# Designing a minibinder against TOM20

The binder covers a surface near the N-terminus of the mitochondrial import receptor subunit TOM20 from Linum tenue. Here a hydrophobic patch lies among charged side chains, beside a loop carrying an arginine.

Target sequence: MEFSEEDFTRLLVMEQARKTAEANYAKNPLDADNLTKWGGALLQLCQLERGPEAMSRMINEAVSKFEEALDINPSKHEALWGMGNAETNLAFLIPDPDQAEEHFLAAAQLYQRALDEAPNNLIYRQSLMEVSKVCFTHLFGSWRCPDIARYPFYM

Starting binder sequence: MLEKMIRSGLSDAEKVRRLEKYLDELAEEALATLAIGGPDAAEIVEAIQREYIETFNYVAELRRR

All structures and binding outcomes here are computer predictions, not measurements. Each variant mutates the parent sequence, the best binder so far, and is compared with it. Only an improvement replaces the parent.

## Variant 1

What do Glu28Asp and Tyr52His do together?

Result: The predicted effect is strongly negative, and no reliable binding arrangement emerges. In the parent, Glu28 on helix 2 pairs with target Lys19, while Tyr52 on helix 3 covers target Phe3, Phe8 and Leu11 and hydrogen-bonds to Arg50. Smaller, more polar histidine may suit that patch poorly, but either mutation could be responsible.

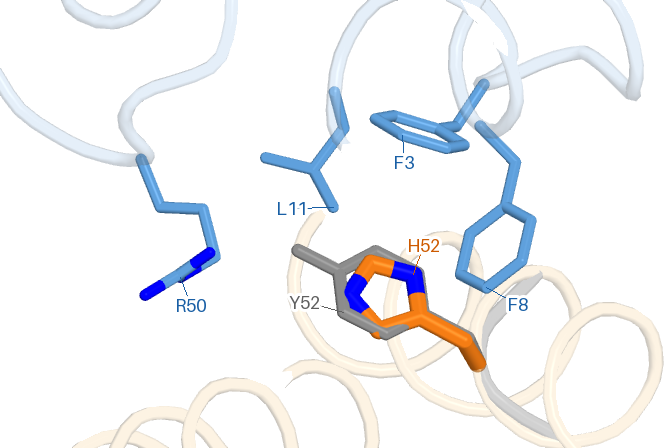
Tyr52His overlaid on the parent's pose near target Phe3, Phe8, Leu11 and Arg50, with the old side chain gray, the new orange and target residues blue. Each close-up shows one of several predicted models, with close polar atoms joined by dashes; the discussion ignores those that don't recur across predictions.

## Variant 2

How does Gln49Lys fare?

Result: The predicted effect is neutral. Like glutamine, this helix 3 lysine lies against target Glu5 and Phe8, and it adds a salt bridge to Glu5. Binder Glu46 now sits near Glu5 too, and repulsion may offset the gain.

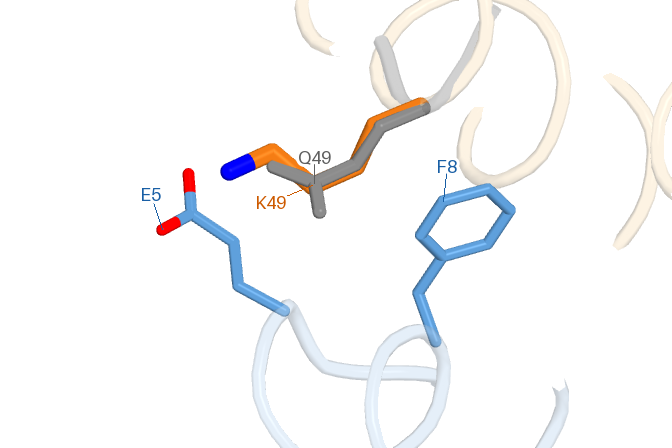
Gln49Lys beside target Glu5 and Phe8.

## Variant 3

What follows from Ile53Val?

Result: The predicted effect is negligible. On helix 3, the smaller valine loses target Ser4 but keeps Phe3 and Glu5, while binder Asn57 gains packing against Phe3.

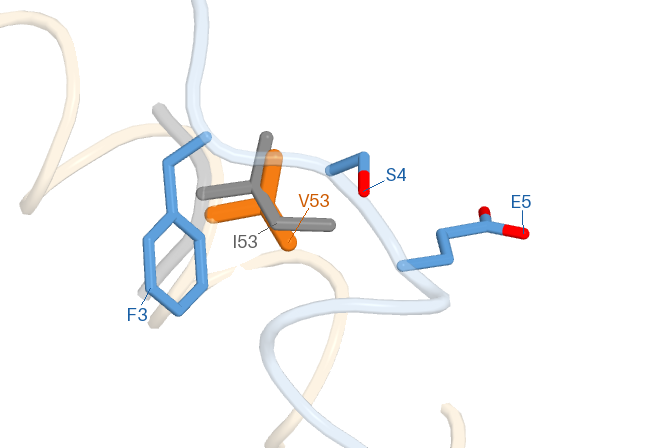
Ile53Val with target Phe3, Ser4 and Glu5.

## Variant 4

What happens with Leu23Ile and Ile48Leu?

Result: The pair has a large negative predicted effect. Position 23 on helix 2 still touches target Arg50, but binder Arg63 stops packing there, and position 48 on helix 3 loses its faint contact with target Phe8. These small shifts do not readily explain so large a drop.

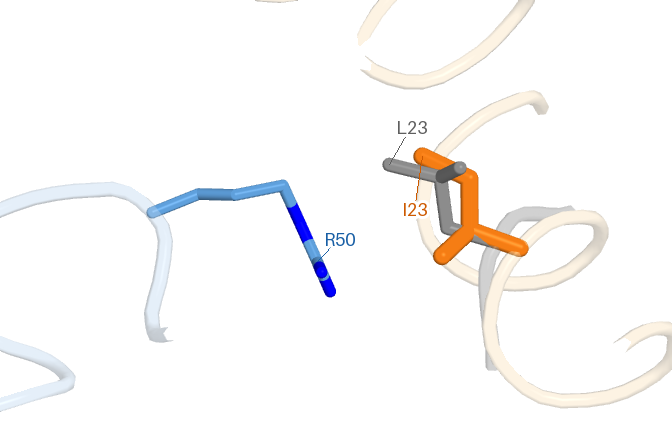
Leu23Ile next to target Arg50.

## Variant 5

How do Glu28Asp and Gln49Arg combine?

Result: The predicted effect is negative. Asp28 keeps the salt bridge to target Lys19 and avoids Glu15, while Arg49 adds a bridge to target Glu5. Binder Asn57 loses target Glu2, as it does in the neutral variant 2, so the contacts offer no clear cause.

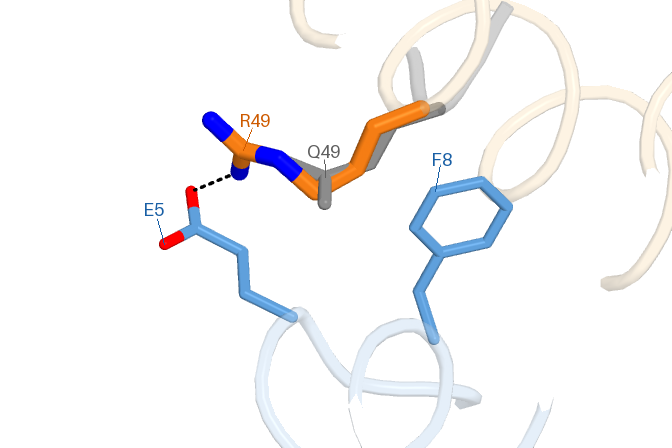
Gln49Arg beside target Glu5 and Phe8.

## Variant 6

What comes of Glu20Leu with Gln49Lys?

Result: Together they have a negative predicted effect. Leu20 on helix 2 touches target Arg50 but cannot form glutamate's salt bridge. Lys49 again pairs with target Glu5 and is neutral alone, so the missing charge at 20 is the likely cause.

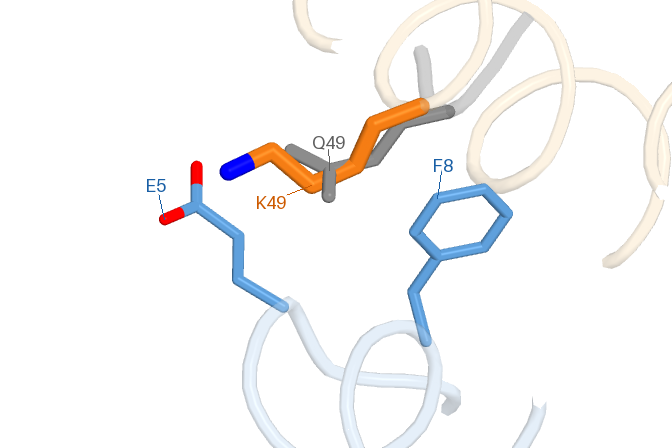
Gln49Lys with target Glu5 and Phe8.

## Variant 7

What does Leu23Ile do alone?

Result: Its predicted effect is negative. Leucine rests against target Arg50, whereas isoleucine, branching nearer the backbone, only grazes it. The drop is smaller than in variant 4, suggesting that Ile48Leu also contributes there.

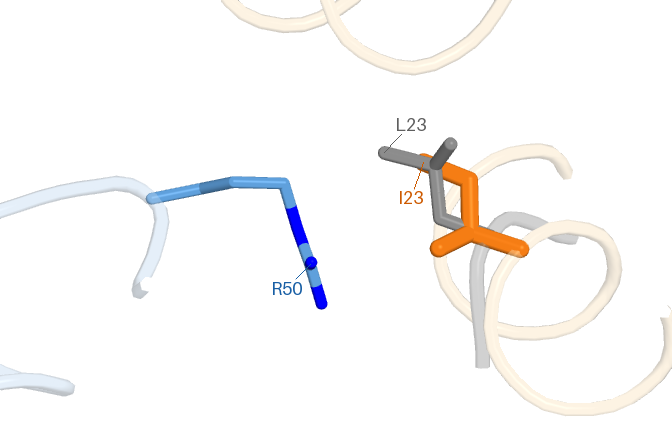
Leu23Ile and target Arg50.

## Variant 8

How does the binder respond to Leu31Asn and Gln49Asn?

Result: The predicted effect is strongly negative, with no dependable placement on the target. The parent's Leu31, on helix 2, contacts target Leu12 and Lys19, and its Gln49 reaches target Glu5 and Phe8. Short, polar asparagines probably cover these surfaces poorly, though their roles cannot be separated.

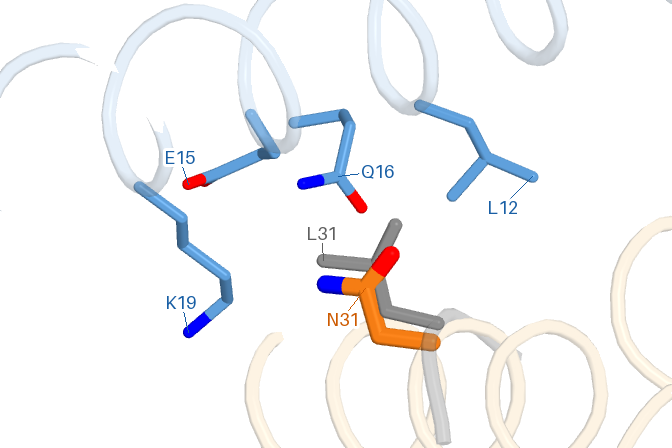
Leu31Asn overlaid on the parent's pose near target Leu12, Glu15, Gln16 and Lys19.

## Variant 9

What does Glu20Asp change?

Result: The predicted effect is positive, and this becomes the parent sequence. Both acids touch target Arg50 and form a salt bridge with it. The shorter aspartate may hold that pairing with less flexibility to lose.

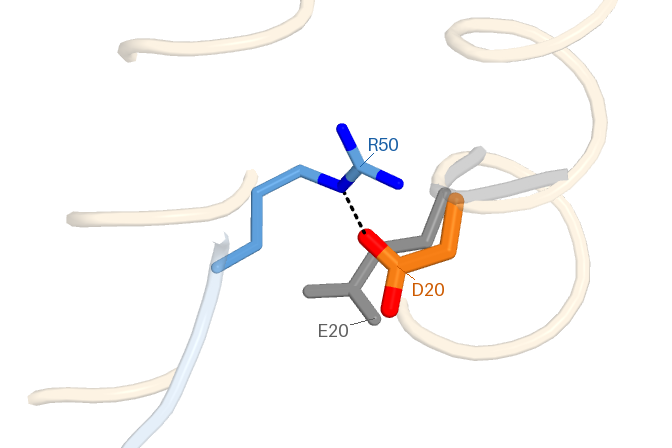
Glu20Asp beside target Arg50.

## Variant 10

What do Thr33Val and Ala60Met do together?

Result: A positive predicted effect carries both into the parent sequence. Position 33 on helix 2 has no lasting target contact either way. On helix 3, Met60 reaches target Arg50, which alanine does not, and binder Val59 joins it, while Asp20 keeps only its salt bridge. Enclosing the arginine's carbon chain plausibly helps, though neither mutation is tested alone.

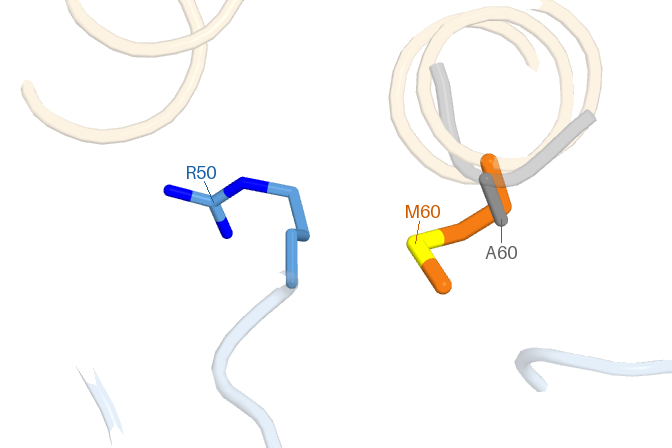
Ala60Met beside target Arg50.

## Variant 11

How do Glu28Tyr and Val59Trp fare?

Result: The predicted effect is sharply negative, leaving no trustworthy model of the complex. Tyrosine removes the charge that pairs with target Lys19, and tryptophan may be too bulky where valine meets target Arg50. Either could explain the loss.

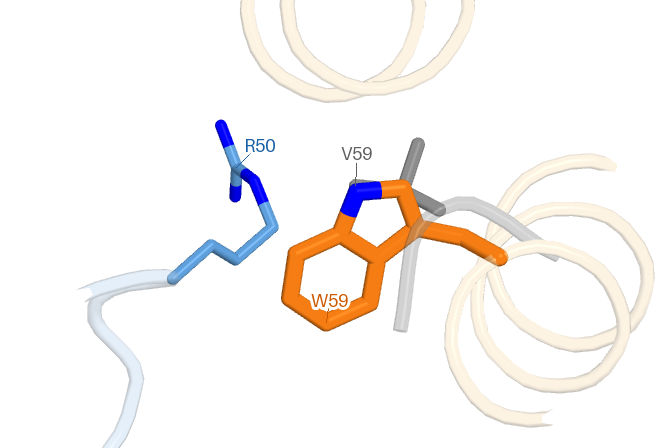
Val59Trp near target Arg50.

## Variant 12

What happens with Phe56Arg?

Result: The predicted effect is strongly negative, and the binder sits differently. Phe56 on helix 3 nestles among target Phe3, Leu48 and Arg50. Arginine keeps only Leu48 of these and forms salt bridges with target Glu15 and Glu49, which apparently cannot replace the ring's packing.

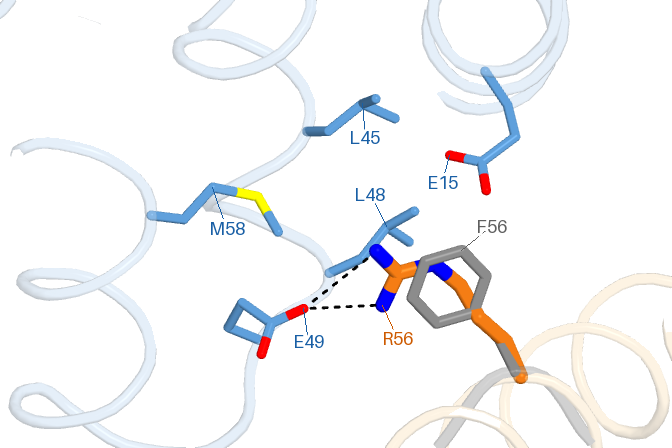
Phe56Arg, with the old binder overlaid on the new pose, near target Glu15, Leu45, Leu48, Glu49 and Met58.

## Variant 13

What does Asp20Glu do in the current parent?

Result: The predicted effect is negative, consistent with variant 9. Glutamate retains the bridge to target Arg50 and adds packing, but also approaches target Glu49, where like charges may repel.

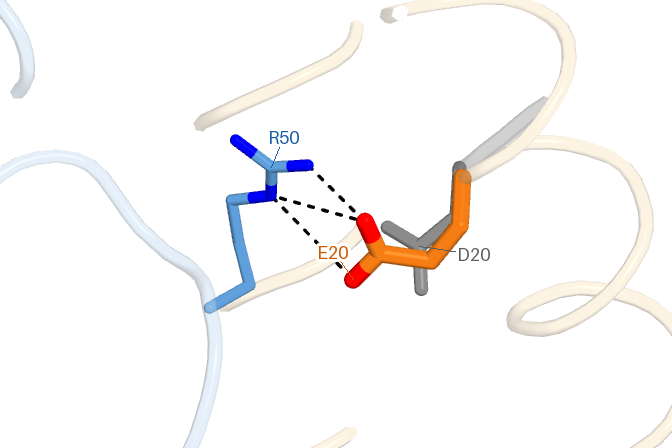
Asp20Glu beside target Arg50.

## Variant 14

How do Ala27Lys and Gln49Lys combine?

Result: Their predicted effect is positive, and both enter the parent sequence. Ala27 on helix 2 only brushes target Leu11 and Leu12. Lysine lays its carbon chain against Leu11 and forms a salt bridge with target Glu15, while Lys49 pairs with target Glu5. Gln49Lys is neutral in an earlier parent, so Lys27 probably supplies the gain.

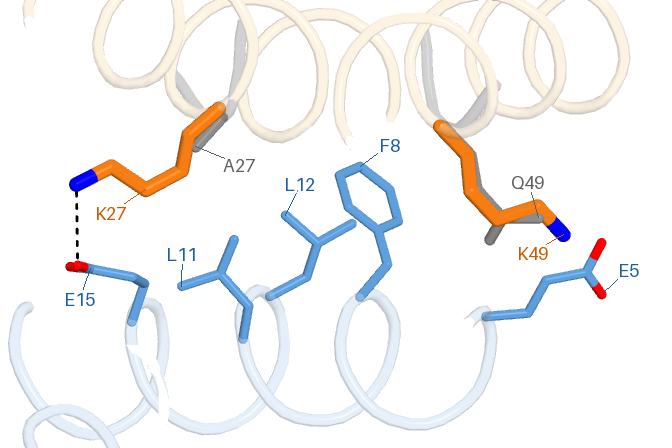
Ala27Lys and Gln49Lys with target Glu5, Phe8, Leu11, Leu12 and Glu15.

## Variant 15

What follows from Glu28Asp with Leu31Tyr?

Result: The predicted effect is large and negative. Asp28 loses target Lys19 and lies near the like-charged Glu15. Tyr31 leaves target Leu12 for Gln16 and Lys19, hydrogen-bonding to Gln16. That bond seemingly cannot repay the lost salt bridge and hydrophobic contact.

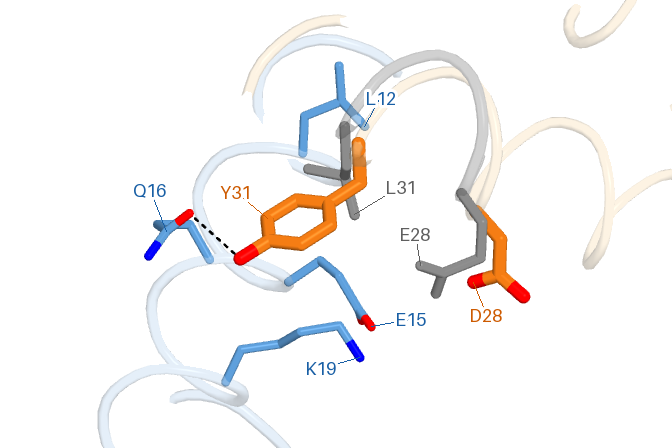
Leu31Tyr and Glu28Asp with target Leu12, Glu15, Gln16 and Lys19.

## Variant 16

What do Leu34Ala and Phe56Leu change?

Result: They have a strongly negative predicted effect. Ala34 on helix 2 gives up a faint contact with target Leu12, and Leu56 no longer reaches target Leu48. Binder Asn57 also loses its hydrogen bond to the backbone of target Phe3, and binder Val59 leaves Arg50. Losing the ring may unseat helix 3, although Leu34Ala could contribute.

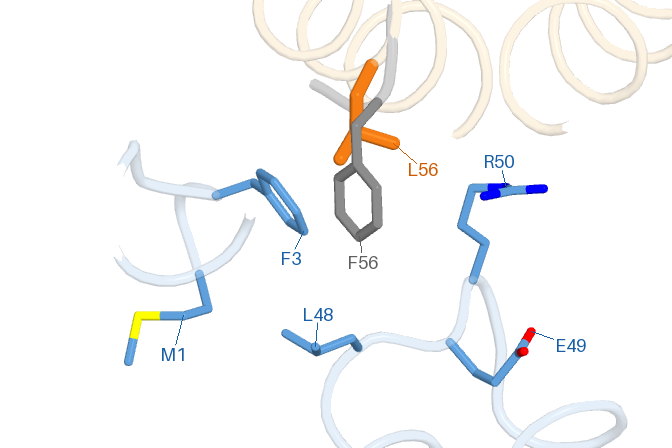
Phe56Leu among target Met1, Phe3, Leu48, Glu49 and Arg50.

## Variant 17

How does Arg63Pro fare?

Result: The predicted effect is negative. Arg63, at the end of helix 3, lies against target Arg50 and hydrogen-bonds to its backbone. Proline makes no lasting target contact and may also disrupt the helix.

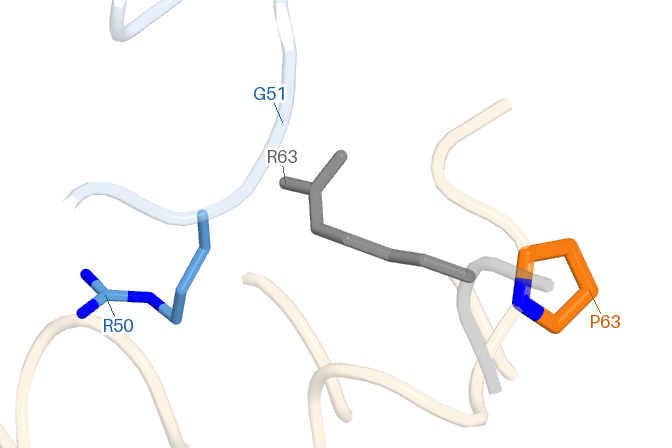
Arg63Pro near target Arg50 and Gly51.

## What this target wants

The best design is variant 14, carrying Glu20Asp, Ala27Lys, Thr33Val, Gln49Lys and Ala60Met. Its interface is confidently modelled, and its predicted binding is far better than the starting binder's.

Final sequence: MLEKMIRSGLSDAEKVRRLDKYLDELKEEALAVLAIGGPDAAEIVEAIKREYIETFNYVMELRRR

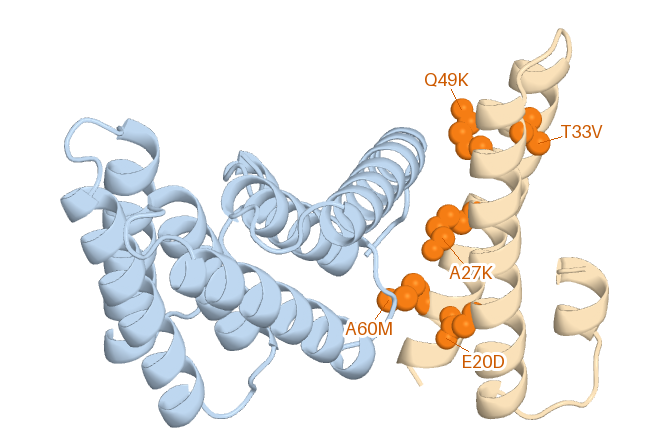
The final complex, with the target pale blue, the binder pale orange and side chains that differ from the start as orange spheres.

The predictions favor aromatic rings at binder positions 52 and 56, covering target Phe3, Phe8, Leu11 and Leu48, and leucine at 31 against target Leu12. The evidence is most direct for Phe56. Position 53 accepts isoleucine or valine.

Around target Arg50, they favor a short acid at binder position 20, nonpolar Leu23, Val59 and Met60, and Arg63 reaching the backbone. Binder Lys27 and Glu28 complement target Glu15 and Lys19, while Lys49's bridge to target Glu5 brings no clear gain alone.

They weigh against leucine or glutamate at binder position 20, isoleucine at 23, arginine at 56 and proline at 63. Every variant that replaces Glu28, Leu31 or Tyr52 also fares worse, though always alongside another mutation. Above all, avoid trading hydrophobic packing for polar contacts: the modelled gains come where that packing is preserved or extended.